The starting design is a 63-residue minibinder that finds no well-defined position on its target, a tail terminator protein from Bacillales. Every structure here is predicted, and every verdict on binding is computed from those structures rather than measured.

Target sequence: MSGKEFIAYLTSLNFNVFPDANHLPDVDESQLPALFVFNTGGYSSDPDLPIQYPSFQVVVKGKSHKLNPLEMEKTEALAKKLINSLDQKTNYRIGGNTIYYSRAQQSNPIPIGLDIHDRPTFSTNFNFKLQPNVRGAI

Starting design: SKELFRRRFRTEDYDITIAIFEQDDPDYPEPQADIAVKVKSRKTGKKTAYVIVIPLADFLALL

Co-folded model of the target and the binder:
Amino acid sequence: MSGKEFIAYLTSLNFNVFPDANHLPDVDESQLPALFVFNTGGYSSDPDLPIQYPSFQVVVKGKSHKLNPLEMEKTEALAKKLINSLDQKTNYRIGGNTIYYSRAQQSNPIPIGLDIHDRPTFSTNFNFKLQPNVRGAI
Amino acid sequence: SKELFRRRFRTEDYDITIAIFEQDDPDYPEPQADIAVKVKSRKTGKKTAYVIVIPLADFLALL
Repeated sequence: MSGKEFIAYLTSLNFNVFPDANHLPDVDESQLPALFVFNTGGYSSDPDLPIQYPSFQVVVKGKSHKLNPLEMEKTEALAKKLINSLDQKTNYRIGGNTIYYSRAQQSNPIPIGLDIHDRPTFSTNFNFKLQPNVRGAI
Repeated sequence: SKELFRRRFRTEDYDITIAIFEQDDPDYPEPQADIAVKVKSRKTGKKTAYVIVIPLADFLALL
């Protein structure tokens, strides 16, 4: 599963996702809150079956909390909503991939702190079990 | 993973393996049955595999 496929899936769930994976650009505040997707490797592929165990980090960034102190809570709530959308989800598709399950590595988002613009930033991490780019079996 | 079942058979055009594995994946809350159909073309040698994953308890309830 590619970062592009995962971004497209999260977008289909009505999250505001930055369209390019694997970097965290300095975006305009008008584009926030937003999600930023990173490939983080995962476990080794199954030795016998076409099964992969990729992992992704999703960084959740909000608007500056200097002007609105509620932005910290709003950004954390958005990150928790993301966790709840993917945690313990089974038997679905992302692009051409069959997703057997997805898990959040954490029950709660990890606070990273504020960026250079005083924007709340949270980390989430997800583990998948999937078969890539094939038609489903019977 | 633990192999629960394996059967191989040959058709005119394909070598087919059906295999079932018990999986205890670290991030899944219960054991799974990974049900695989592996197909090899006798003409081209091309290999394809299809896998279905269900809870082990649900698989055992079919027996």

Each mutant is built on, and compared with, the best design so far, called the template. Residues belong to the binder unless assigned to the target.

## F21Y/D27V/Y50Q

The first mutant changes two strand residues, F21 and Y50, and the loop residue D27, none with contacts that can be assigned. With these mutations, affinity is predicted to increase. The binder now docks, with V27 against target Y43, Y53, N127, F128 and K129 and making a backbone hydrogen bond to target R103. Y21 meets target L49, while Q50 grazes the surface. Valine plausibly suits the aromatic patch better than a charged aspartate, although its effect is not isolated. This mutant becomes the template.

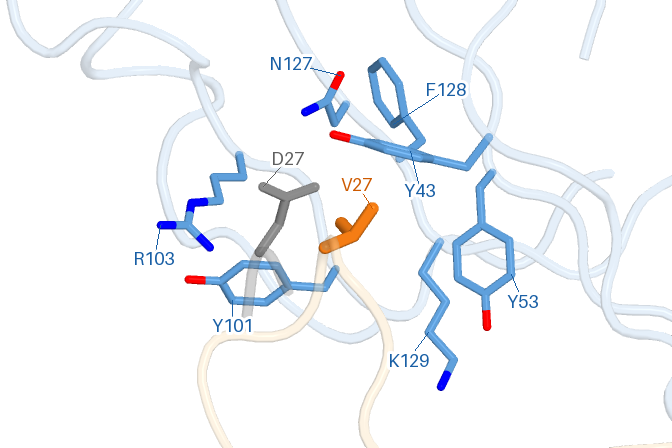
D27V, with the old side chain gray, the new one orange, and target residues including Y43, Y53 and F128 blue. These views use one predicted model apiece and draw its polar contacts as dashes; some don't hold up in repeat predictions, and the text doesn't count them.

## D34S

D34, in the third strand, rests on target L49 and forms a salt bridge with target K129. The prediction for D34S is that binding is sharply down. No reliable pose remains, suggesting that the charge pair, which serine cannot form, helps anchor the binder.

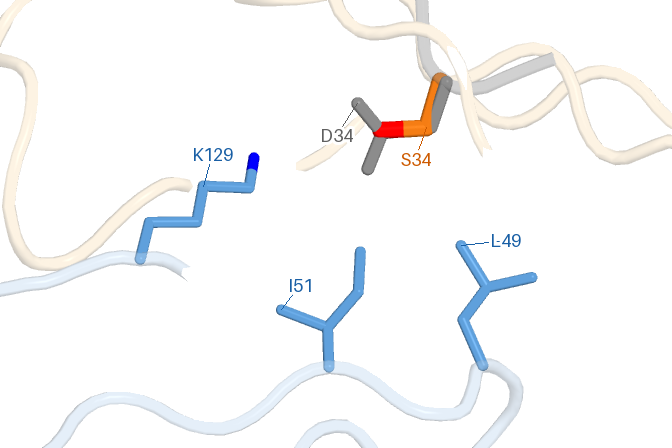
D34S with target L49, I51 and K129.

## P26V/K38V/V53R

P26 lies against target Y43, K38 brushes target D48 and L49, and V53 contacts target Y100 and K129. The triple mutant is modelled to associate far less readily than the template. Its placement becomes uncertain. Arginine beside target K129 may be repelled, but losing proline could also loosen the loop.

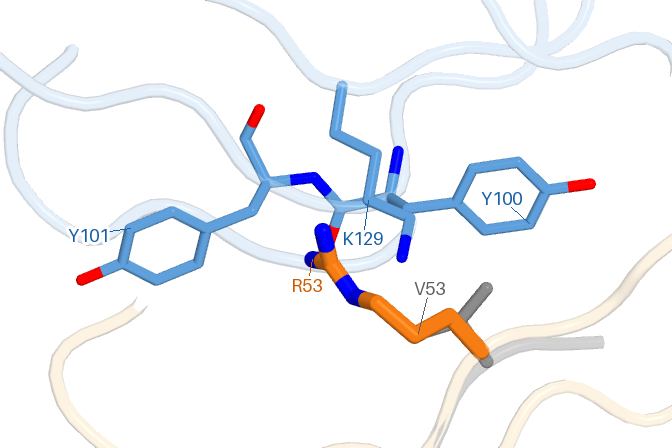
V53R laid onto the template's pose, with target Y100, Y101 and K129.

## D25W/V27Q/Q50S

D25 touches target Y53 and pairs with target K129, V27 occupies the aromatic patch, and Q50 is peripheral. This mutant loses much of its predicted affinity. It has no settled pose, perhaps because it both removes a salt bridge and puts a polar amide among aromatic rings.

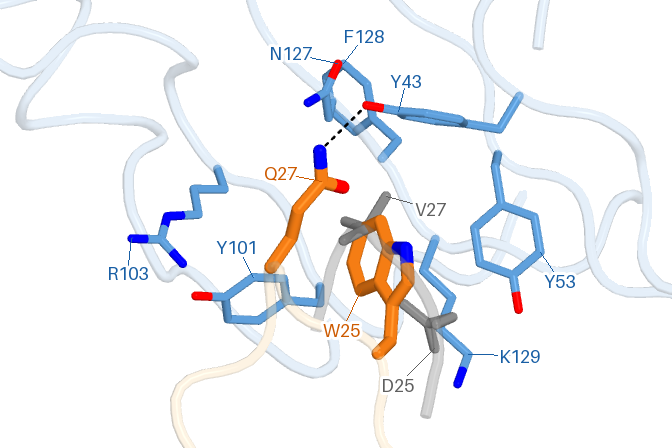
V27Q and D25W with target residues including Y43, Y53 and K129.

## V51L

V51, in the fourth strand, sits against target L49 and P50 and makes backbone hydrogen bonds to target Y100 and Q131. V51L is expected to lose a great deal of affinity. One extra carbon leaves the binder without a dependable pose, possibly because the longer side chain pushes the strand away from its hydrogen-bonding partners.

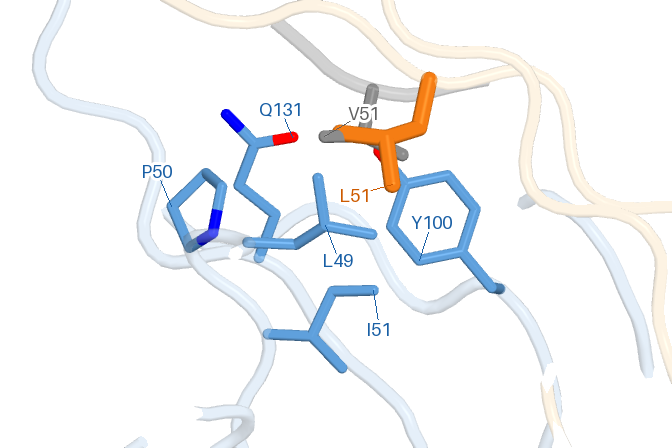
V51L with target L49, P50, I51, Y100 and Q131.

## Y14R/Q23L/Q32M

Y14 skims target I138, while Q23 and Q32 form hydrogen bonds to target D46 and K129, respectively. With all three replaced, computed affinity decreases steeply. Docking is no longer well defined. Leucine and methionine cannot reproduce the glutamines' polar contacts, which may account for the loss.

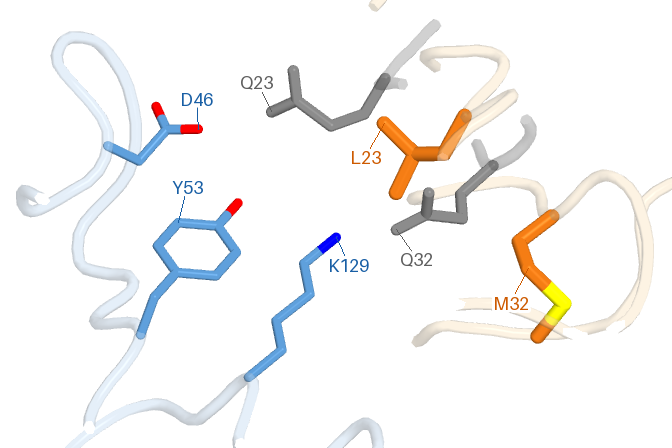
Q23L and Q32M with target D46, Y53 and K129.

## S1A/Y14P/D34L

S1 and Y14 lightly touch target D48 and I138, respectively, and D34 pairs with target K129. Here the prediction is that binding is down. The binder stays docked, with L34 on target L49 and I51 and new hydrogen bonds from Q23 to target Y53 and K129. As with D34S, the missing salt bridge is a likely cost, though proline may also disturb the second strand.

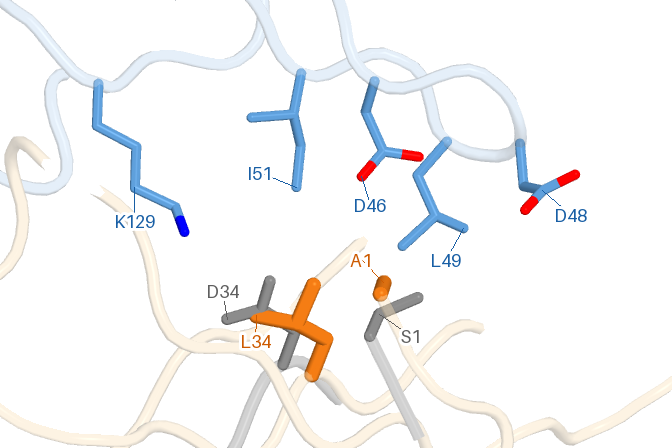
D34L and S1A with target D46, D48, L49, I51 and K129.

## Y28M/K46E/V51A

Y28 leans on target Y101, K46 on target I138, and V51 on target L49 and P50. This mutant is predicted to associate much less readily than the template. It adopts no clear position, so its contacts cannot show which mutation is responsible.

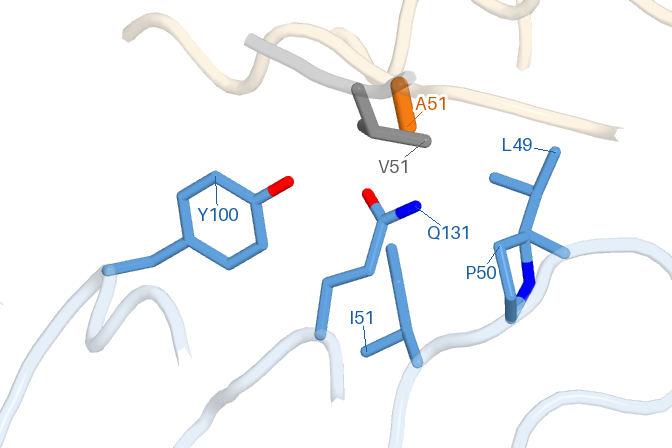
V51A with target L49, P50, I51, Y100 and Q131.

## Y28M

Y28, the loop residue against target Y101, now changes alone. The mutant gains predicted affinity. M28 keeps that contact and also reaches target K129, although Q32 loses its hydrogen bond to the same lysine. Flexible methionine may fit better than a rigid ring between these two target side chains. Y28M joins the template.

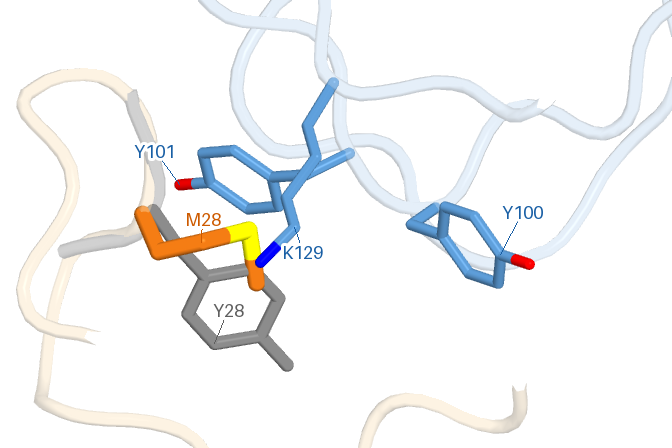
Y28M with target Y100, Y101 and K129.

## A36G/S41D/V51A

A36 just reaches target L49, S41 has no persistent contact, and V51 now touches target L49, P50 and I51. The mutant is expected to keep roughly the template's affinity, and is not carried forward. A51 gives up target P50 but retains both backbone hydrogen bonds, so this position seems to tolerate shrinking better than growth. By inference, the earlier loss with Y28M/K46E/V51A reflects K46E or the combination.

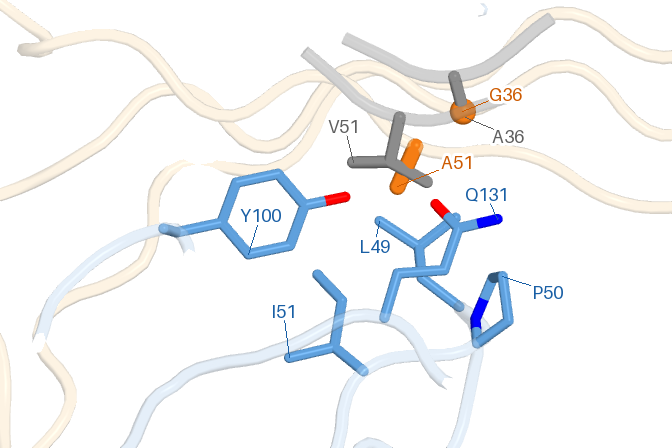
V51A and A36G with target residues including L49, P50 and I51.

## E12K/Q32S/I54M

E12 and I54 make no lasting contact, and Q32 now only grazes target K129. With these mutations, affinity is predicted to rise. S32 restores a hydrogen bond to that lysine, while K12 and M54 stay off the interface and V51 loses touch with target I51. The restored bond is a plausible but unisolated cause. All three mutations enter the template.

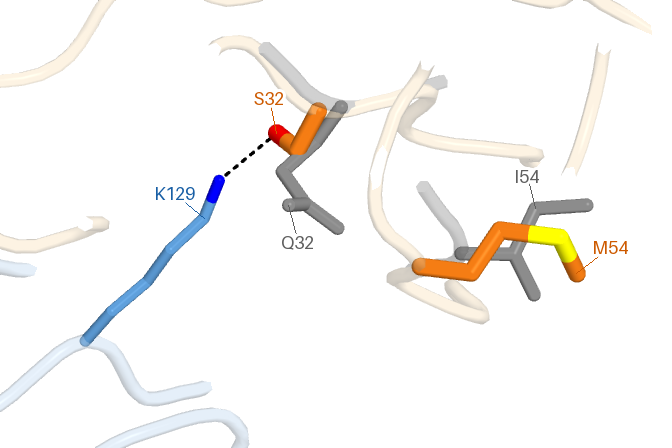
Q32S and I54M with target K129.

## R7K/A19V/A36G

R7 and A19 have no stable partners on the target, and A36 brushes target L49. The computed verdict is that binding is up. The new residues touch the target lightly at most, but target D48 gains a salt bridge from R6 and a hydrogen bond from Y21 while losing one from S1. D34 leaves target L49 and nears the like-charged target D46. The benefit may therefore come indirectly, from a resettling of the sheet. This mutant becomes the template.

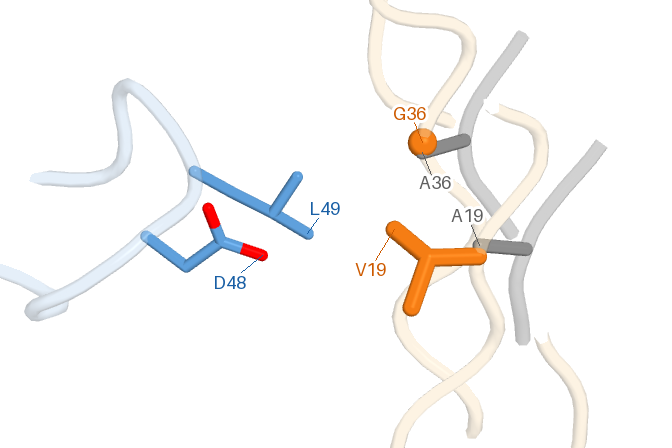
A19V and A36G with target D48 and L49.

## G36V/K38R/V51L

G36, K38 and V51 all border target L49, and K38 now forms a salt bridge with target D48. The mutant is modelled to associate far less readily than the template. R38 has no steady contact, R6 and Y21 release target D48, and L51 loses target L49 and P50 along with the backbone bond to target Q131. Crowding by larger side chains is a likely cause, consistent with V51L alone.

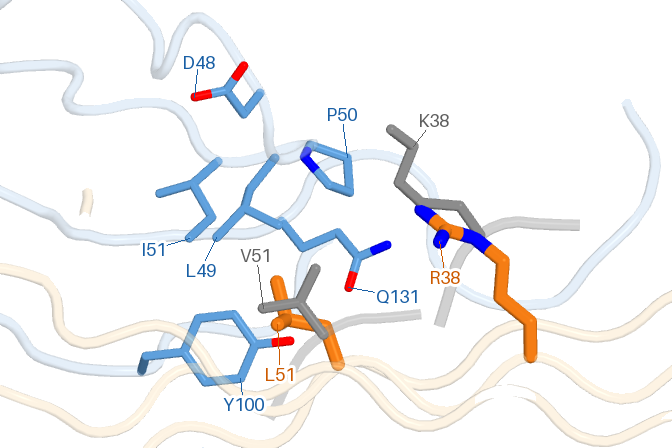
V51L and K38R with target residues including D48, L49 and Q131.

## Y21W

Y21 lies against target D48 and L49 and forms a hydrogen bond with the aspartate. Y21W roughly keeps its predicted affinity. Tryptophan makes the same contacts, suggesting that either aromatic donor serves. Despite added contacts from V19 and K38, the template is unchanged.

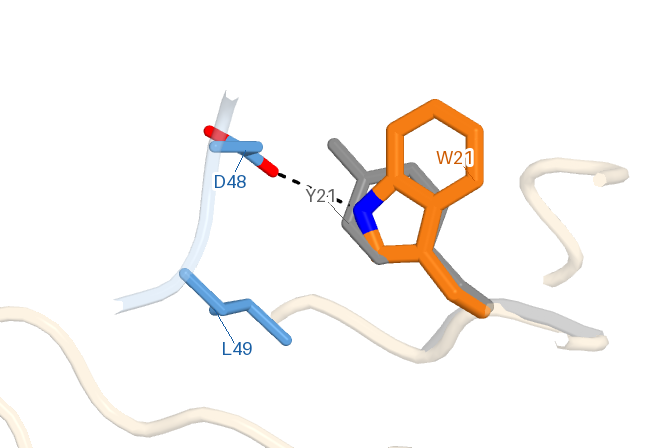
Y21W with target D48 and L49.

## V27I/M28R/S41D

V27 fills the aromatic patch, M28 contacts target Y101 and K129, and S41 is off the interface. This mutant is expected to lose substantial affinity. I27 no longer touches target Y53, R28 lacks the contact with target K129, and P29 leaves target Y101. Extra bulk and a positive charge near the lysine may together displace the loop.

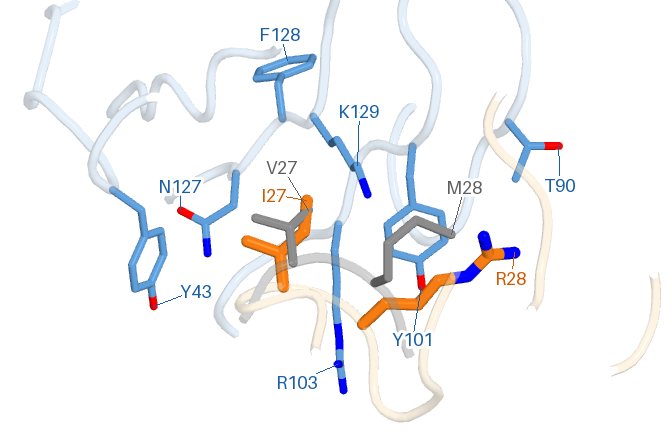
V27I and M28R with target residues including Y43, Y53, Y101 and K129.

## P29A

P29 rests on target Y101. With alanine in its place, affinity is predicted to decrease. A29 only skims target Y101 and R103, and V51 loses its backbone bond to target Q131, although D25 and P26 gain interactions with target Y53. Proline probably supplies both contact surface and loop rigidity.

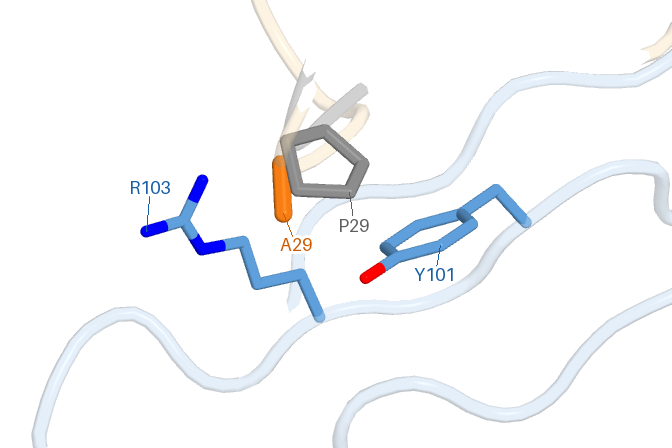
P29A with target Y101 and R103.

## The final design and its interface

The best design is the template established by R7K/A19V/A36G, which also carries F21Y/D27V/Y50Q, Y28M and E12K/Q32S/I54M. It is predicted to bind far better than the starting design, through a confidently modelled interface.

Final sequence: SKELFRKRFRTKDYDITIVIYEQDDPVMPEPSADIGVKVKSRKTGKKTAQVIVMPLADFLALL

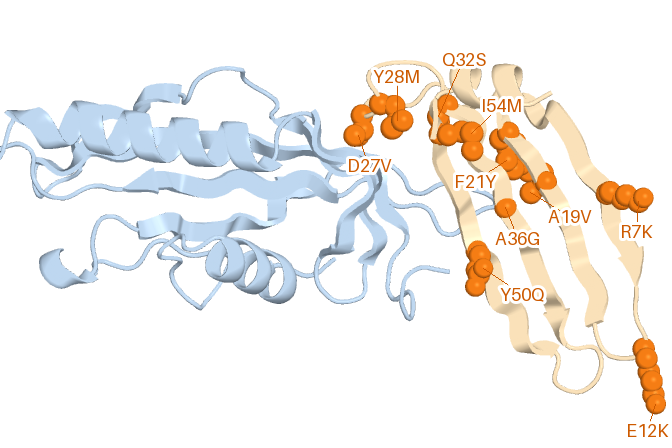
The final complex, with the target pale blue, the binder pale orange and side chains that differ from the start as orange spheres.

The predictions favor a hydrophobic loop on the target's aromatic surface: compact valine at binder position 27 against target Y43, Y53 and F128, followed by methionine and proline against target Y101. Around target K129 they favor acidic side chains at binder positions 25 and 34 and a hydrogen-bond acceptor at 32.

The target's acidic loop calls for positive charges and donors, with R6, K38 and an aromatic donor at position 21 engaging target D48, and Q23 engaging target D46. In the fourth strand, A49 and V51 supply backbone hydrogen bonds and V53 lies against target Y100. Position 51 accepts valine or alanine.

The clearest changes to avoid are leucine at binder position 51, loss of the acid at 34 and loss of proline at 29. Combined mutants also argue, less directly, against a polar side chain at 27, positive charge near target K129 and crowding at 36 and 38.